Engineer: The target is an ArsR/SmtB family transcription factor from an unclassified Rufibacter, and the binder is a nanobody, numbered sequentially along its chain.

Target: MDGSFARVANGLEMAGNAVRLKILFLLSEEQGLCVCDLSDILGVSVSAVSQHLRKMKDRSLIQSMKEGQTIYYSLSPEYGEVLRPFFQIVTESELAETV

Starting design: QVQLQESGGGLVQAGGSLRLSCAASGSDISDYRVGWYRQAPGKQREFVAISGRRIRVYAGSVKGRFTISRDNAKNTVYLQMNSLEPEDTAVYYCNVYIDGERYWGQGTQVTVSA

How does the nanobody sit?

Analyst: It has no reliably predicted position on the target. All structures and binding changes here come from computation, not measurement.

Engineer: The first candidate combines I50V and V57A in CDR2 with Y97S in CDR3.

Analyst: The old residues have no contacts to assign. Predicted affinity increases greatly, making this the working design. Val50 and Ala57 both rest against target Ile41, while Ser97 has no steady partner. Smaller side chains may let CDR2 approach that hydrophobic residue, though no mutation can take sole credit.

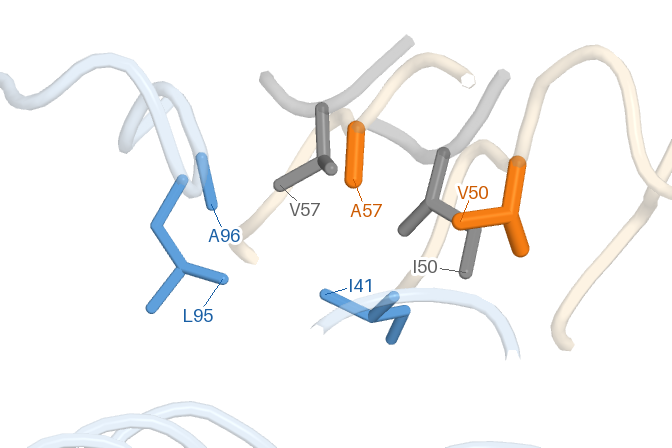
V57A and I50V near target Ile41, Leu95 and Ala96, with old side chains gray, new ones orange and target residues blue. Here and below, any dashes link polar atoms that lie close in one sampled model; a bond that most other predictions lack is treated as absent in the text.

Engineer: What about R53F with R54D in CDR2?

Analyst: Both arginines hydrogen-bond through their backbones to target Glu30. Arg53 also touches target Gln31, while Arg54 salt-bridges target Glu29 and pairs backbones with target Val99. The change is predicted to be very damaging, leaving no dependable pose. Swapping two positive charges for one negative probably suits this acidic patch poorly.

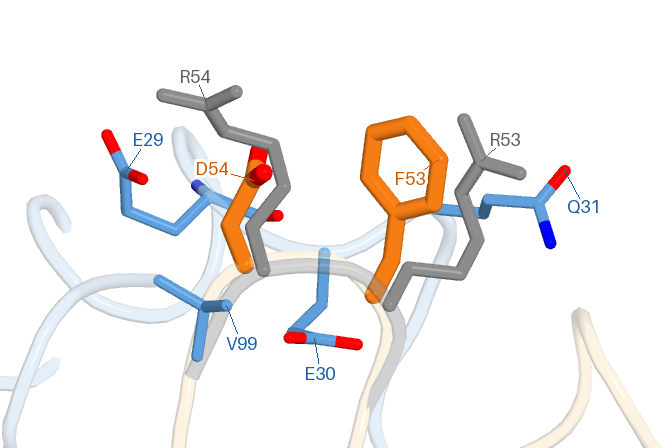
R54D and R53F overlaid on the earlier pose, near target Glu29, Glu30, Gln31 and Val99.

Engineer: And R56D?

Analyst: Arg56 holds target Glu97 by a salt bridge and a backbone hydrogen bond, and touches target Val99. The mutation is predicted to be tolerated, with about equal affinity, but is not kept. The pose shifts: Asp56's backbone bonds to target Glu92 and binder Ile55 reaches target Phe25, perhaps offsetting the lost contacts.

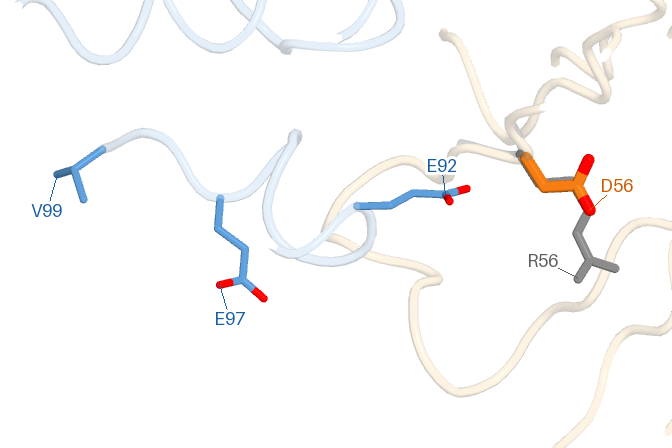
R56D with target Glu92, Glu97 and Val99.

Engineer: How do I55D and G100P fare?

Analyst: Ile55 lies against target Glu29 and Glu30, its backbone bonded to the latter. Gly100, in CDR3, grazes the target from Glu67 to Thr70 and at Tyr72. Predicted affinity decreases sharply, and placement becomes uncertain. Aspartate may repel the glutamates, or proline may distort CDR3.

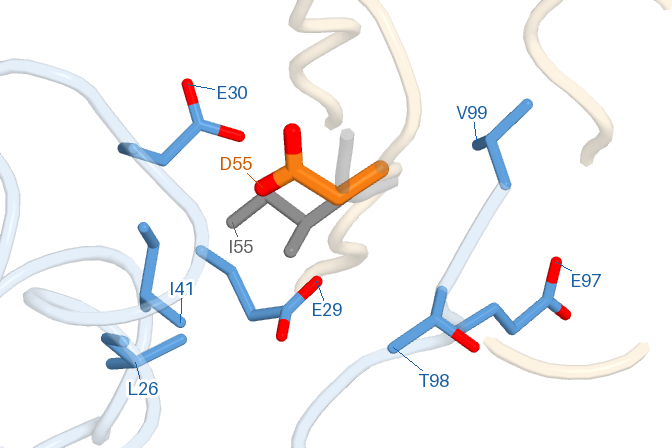
I55D overlaid on the earlier pose, near target Leu26, Glu29 and Glu30.

Engineer: Next is Y32K in CDR1, with S97Q.

Analyst: Neither old residue steadily touches the target. The pair is predicted to be advantageous and joins the working design. Gln97 just reaches target Asp37 and Tyr72, while Lys32 has no steady contact. Longer reach or added positive charge near an acidic surface could be responsible.

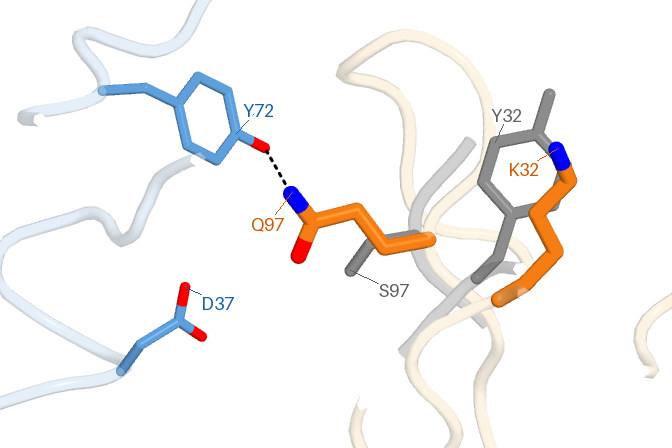
S97Q and Y32K, with target Asp37 and Tyr72.

Engineer: What does G52A do in CDR2?

Analyst: Gly52 only brushes target Glu30. With alanine, predicted affinity decreases steeply. Ala52 presses on that glutamate, which loses its salt bridge to binder Arg33, so even a methyl group seems to crowd the site.

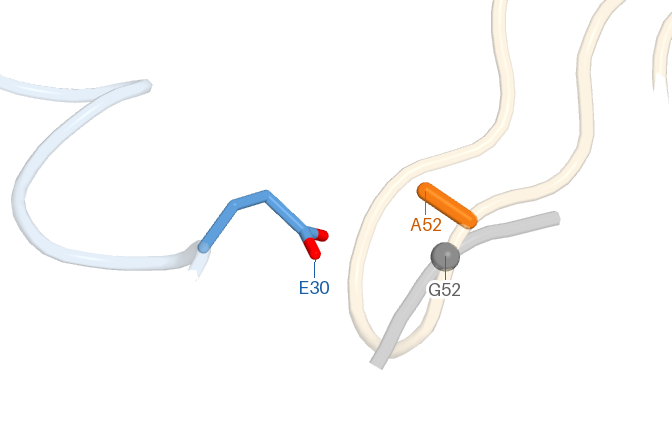
G52A beside target Glu30.

Engineer: And I55V?

Analyst: Ile55 still contacts target Glu29 and Glu30. Shortening it is predicted to be highly damaging. Val55 touches target Leu26 and Glu29 but lacks the Glu30 backbone bond, and binder Arg53 leaves target Gln31. Isoleucine's extra carbon may help seat the loop.

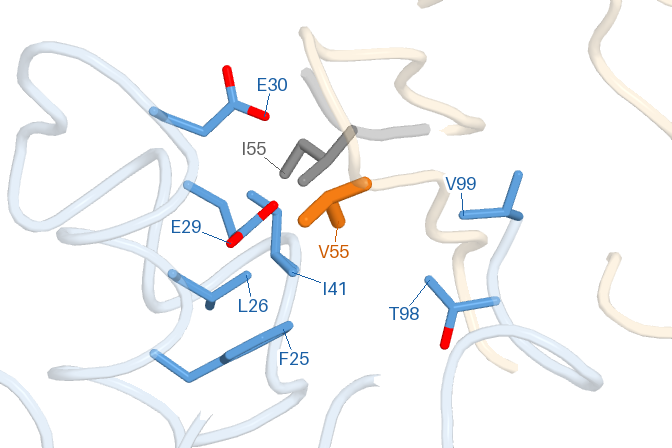
I55V among target Leu26, Glu29 and Glu30.

Engineer: Suppose R33H, in CDR1, accompanies R54D.

Analyst: Arg33 salt-bridges target Glu30 and Asp37, bonds to the target's Gly32 backbone and touches its Leu33. Arg54 pairs with target Glu29. Predicted affinity decreases greatly. In a shifted pose, His33 hydrogen-bonds to Glu30, and Asp54 puts a like charge near it. Losing the salt bridges of both arginines is the likely cost.

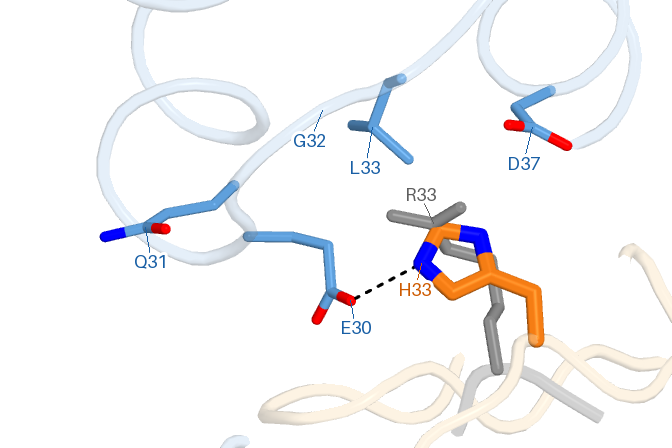
R33H with target Glu30, Gly32, Leu33 and Asp37.

Engineer: What about I98S in CDR3?

Analyst: Ile98 has no steady target contact. Predicted affinity increases, and the working design takes the mutation. Ser98 has no partner either, but binder Ile55 and Ala57 now touch target Ala96, and Gly100's backbone bonds to target Thr70. The effect looks indirect, perhaps through loop shape.

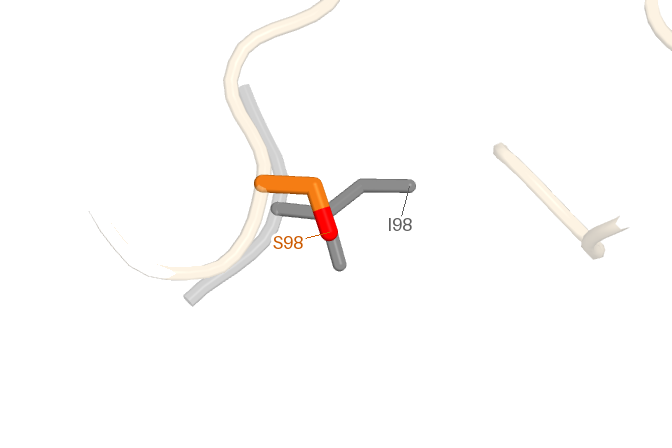
I98S, with no target residue near enough to draw.

Engineer: Then R54Y with D99S?

Analyst: Arg54 has its salt bridge to target Glu29, while binder Asp99 sits near the like-charged target Glu67. Together the mutations are predicted to be severely damaging, with no trustworthy pose. Any relief from removing that repulsion may be outweighed by losing the arginine.

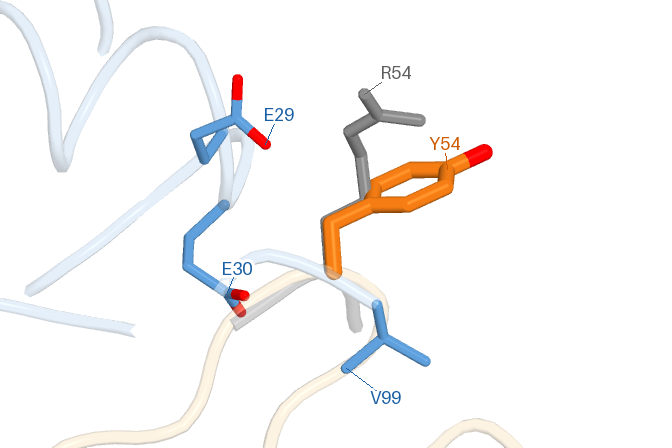
R54Y overlaid on the earlier pose, near target Glu29, Glu30 and Val99.

Engineer: How about G52S and I55M?

Analyst: Gly52 skims target Glu30, and Ile55 contacts target Glu29, Glu30 and Ala96. Predicted affinity decreases sharply, and the placement is unresolved. Serine may crowd Glu30 as alanine appears to, and flexible methionine may brace the loop poorly.

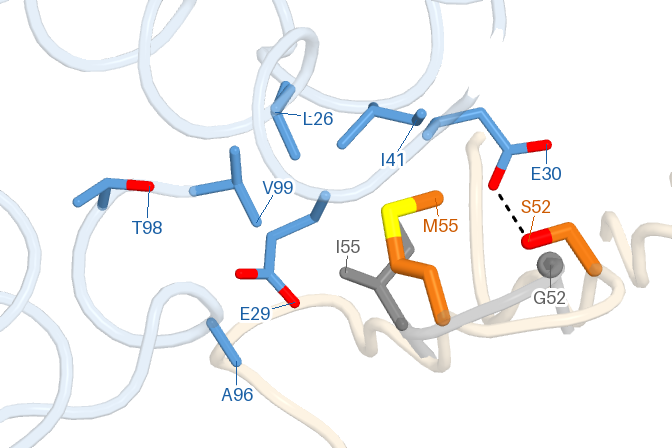
I55M and G52S near target Glu29, Glu30 and Ala96.

Engineer: And I55R alone?

Analyst: It replaces the same isoleucine beside the two target glutamates. This is predicted to be very damaging, and no clear pose emerges. Despite the nearby acids, shape seems to matter more here than positive charge.

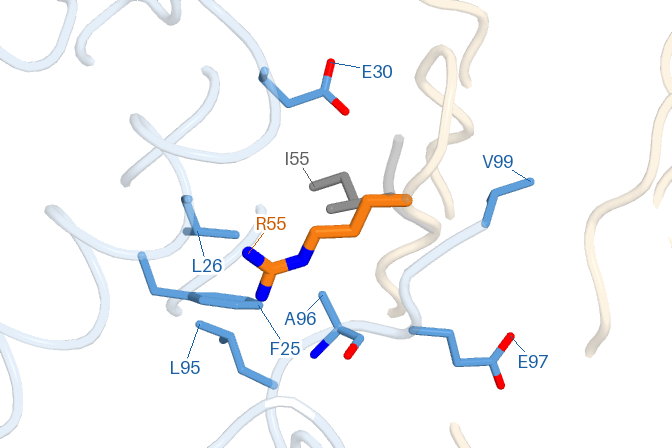
I55R overlaid on the earlier pose, near target Phe25, Leu26, Glu30 and Ala96.

Engineer: Take R33N, Y58R and G100K together.

Analyst: Arg33 bridges target Glu30 and Asp37, Tyr58 in CDR2 grazes target Glu97, and Gly100 bonds to target Thr70. A large decrease in affinity is predicted, without a reliable pose. Short, neutral asparagine cannot replace those salt bridges, though the other mutations may contribute.

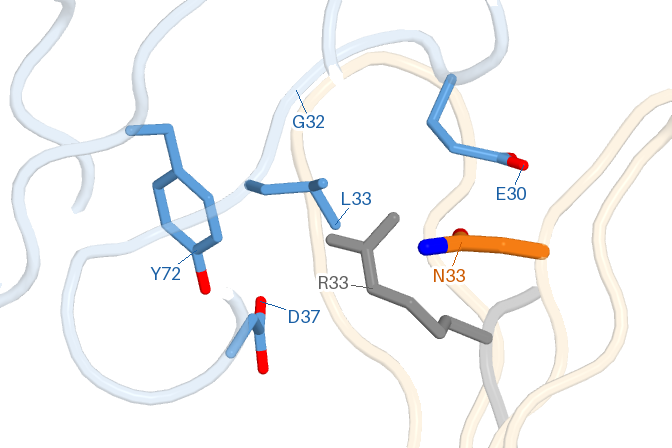
R33N near target Glu30, Gly32, Leu33 and Asp37.

Engineer: What if A57V restores the starting residue?

Analyst: Ala57 nestles against target Ile41 and Ala96. Predicted affinity decreases heavily. Val57 keeps only Ile41, and binder Arg54 and Arg56 lose their backbone bonds to target Val99 and Glu97. The extra bulk probably pries the target's C-terminal tail away from CDR2.

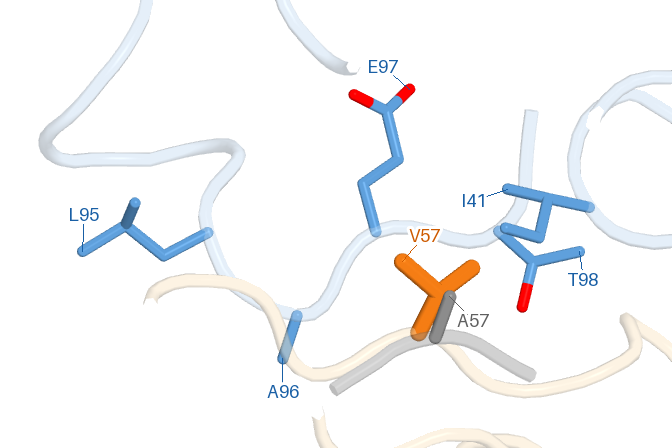
A57V with target Ile41, Ala96 and Glu97.

Engineer: And R53K with R102N?

Analyst: Arg53 contacts target Glu30 and Gln31, and Arg102 in CDR3 salt-bridges target Asp37. The pair is predicted to be damaging. Lys53 keeps the Glu30 backbone bond but loses Gln31, Asn102 has no steady partner, and binder Arg33 loses its Glu30 salt bridge. Reduced charge pairing is a plausible cause.

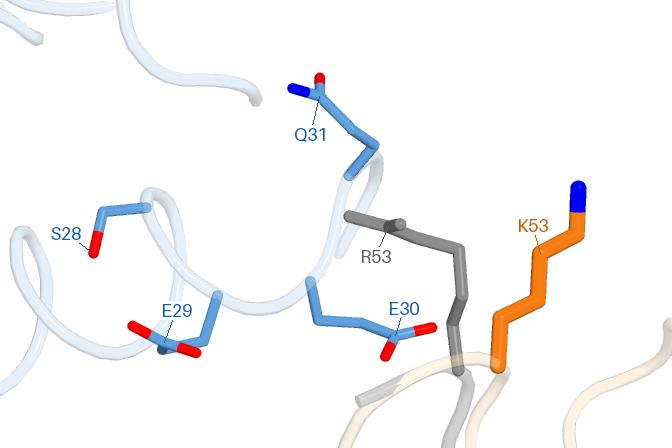
R53K beside target Glu29, Glu30 and Gln31.

Engineer: What does R33S do by itself?

Analyst: It removes the arginine spanning target Glu30 and Asp37. Predicted affinity decreases drastically, and the nanobody has no settled position. This isolates Arg33 and suggests that its reach and charge anchor the interface.

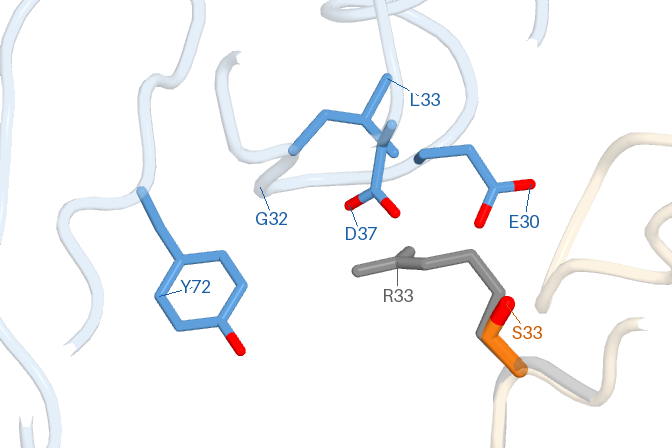
R33S overlaid on the earlier pose, near target Glu30, Gly32, Leu33 and Asp37.

Engineer: Consider G52Y, A57I and G100N.

Analyst: These small residues meet the target at Glu30, at Ile41 and Ala96, and at Thr70, respectively. Enlarging all three is predicted to be highly damaging, with no credible pose. Crowding is likely, since smaller additions at 52 and 57 already fare badly alone.

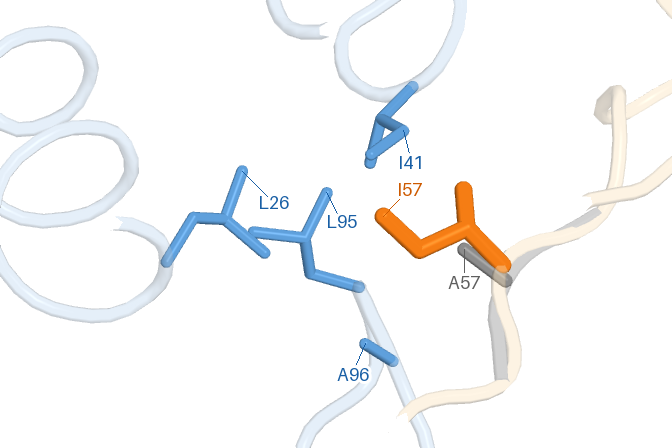
A57I overlaid on the earlier pose, near target Leu26, Ile41 and Ala96.

Engineer: How do R56M and A57F compare?

Analyst: Arg56 holds target Glu97 and Val99, and Ala57 touches target Ile41 and Ala96. Predicted affinity decreases greatly. Phe57 reaches target Phe25, Leu26 and Ile41, but Met56 has no steady contact, and binder Arg54 and Ile55 lose their backbone bonds to the target. The ring probably gains hydrophobic contact by displacing the loop.

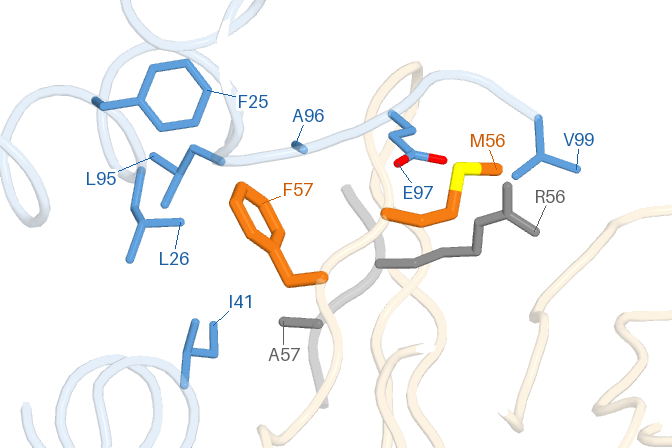
A57F and R56M with target Phe25, Leu26, Ile41 and Glu97.

Engineer: And I55E with D99E?

Analyst: Ile55 contacts target Glu29, Glu30 and Ala96, and binder Asp99 lies near target Glu67. The combination is predicted to be severely damaging, leaving the pose undetermined. Glu55 would add an acid among acids, while Glu99 retains an unfavorable charge.

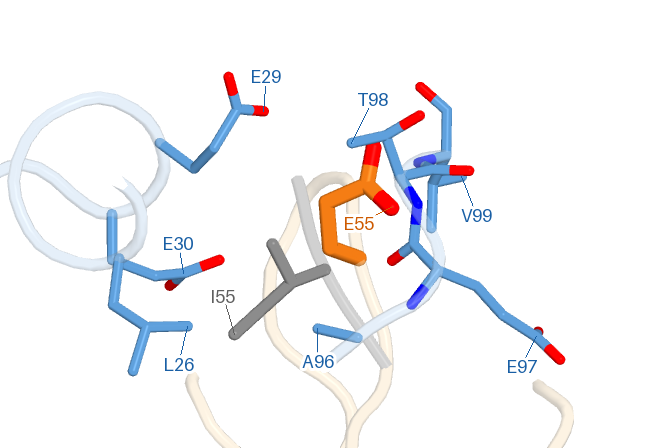
I55E overlaid on the earlier pose, near target Glu29, Glu30 and Ala96.

Engineer: Which design comes out best overall?

Analyst: The one carrying Y32K, I50V, V57A, Y97Q and I98S relative to the start. Its predicted affinity is far higher, and its interface is confidently modelled.

Final design: QVQLQESGGGLVQAGGSLRLSCAASGSDISDKRVGWYRQAPGKQREFVAVSGRRIRAYAGSVKGRFTISRDNAKNTVYLQMNSLEPEDTAVYYCNVQSDGERYWGQGTQVTVSA

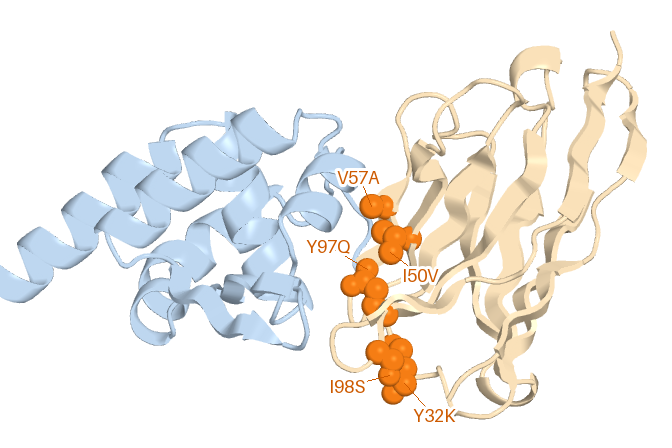
The final complex, with the target pale blue, the binder pale orange and side chains that differ from the start as orange spheres.

Engineer: So what does this target want from a binder?

Analyst: The predictions favor positive charges placed against its acids. Binder Arg33 spans target Glu30 and Asp37, Arg54 pairs with Glu29, and Arg102 with Asp37, although only Arg33 is mutated alone. Arg56's salt bridge appears more dispensable.

They also favor a close-fitting CDR2, with backbone bonds to target Glu30 and the tail. That means glycine at 52, isoleucine at 55 and alanine at 57, which joins Val50 and framework Phe47 against target Ile41. In CDR3, polar residues fare well: Ser98 seems to act indirectly, and Gln97 hydrogen-bonds to target Asp37 in the final model.

The changes to avoid are added bulk at binder positions 52 and 57, replacing Ile55 even conservatively, shortening Arg33, and bringing acids toward target Glu29 and Glu30.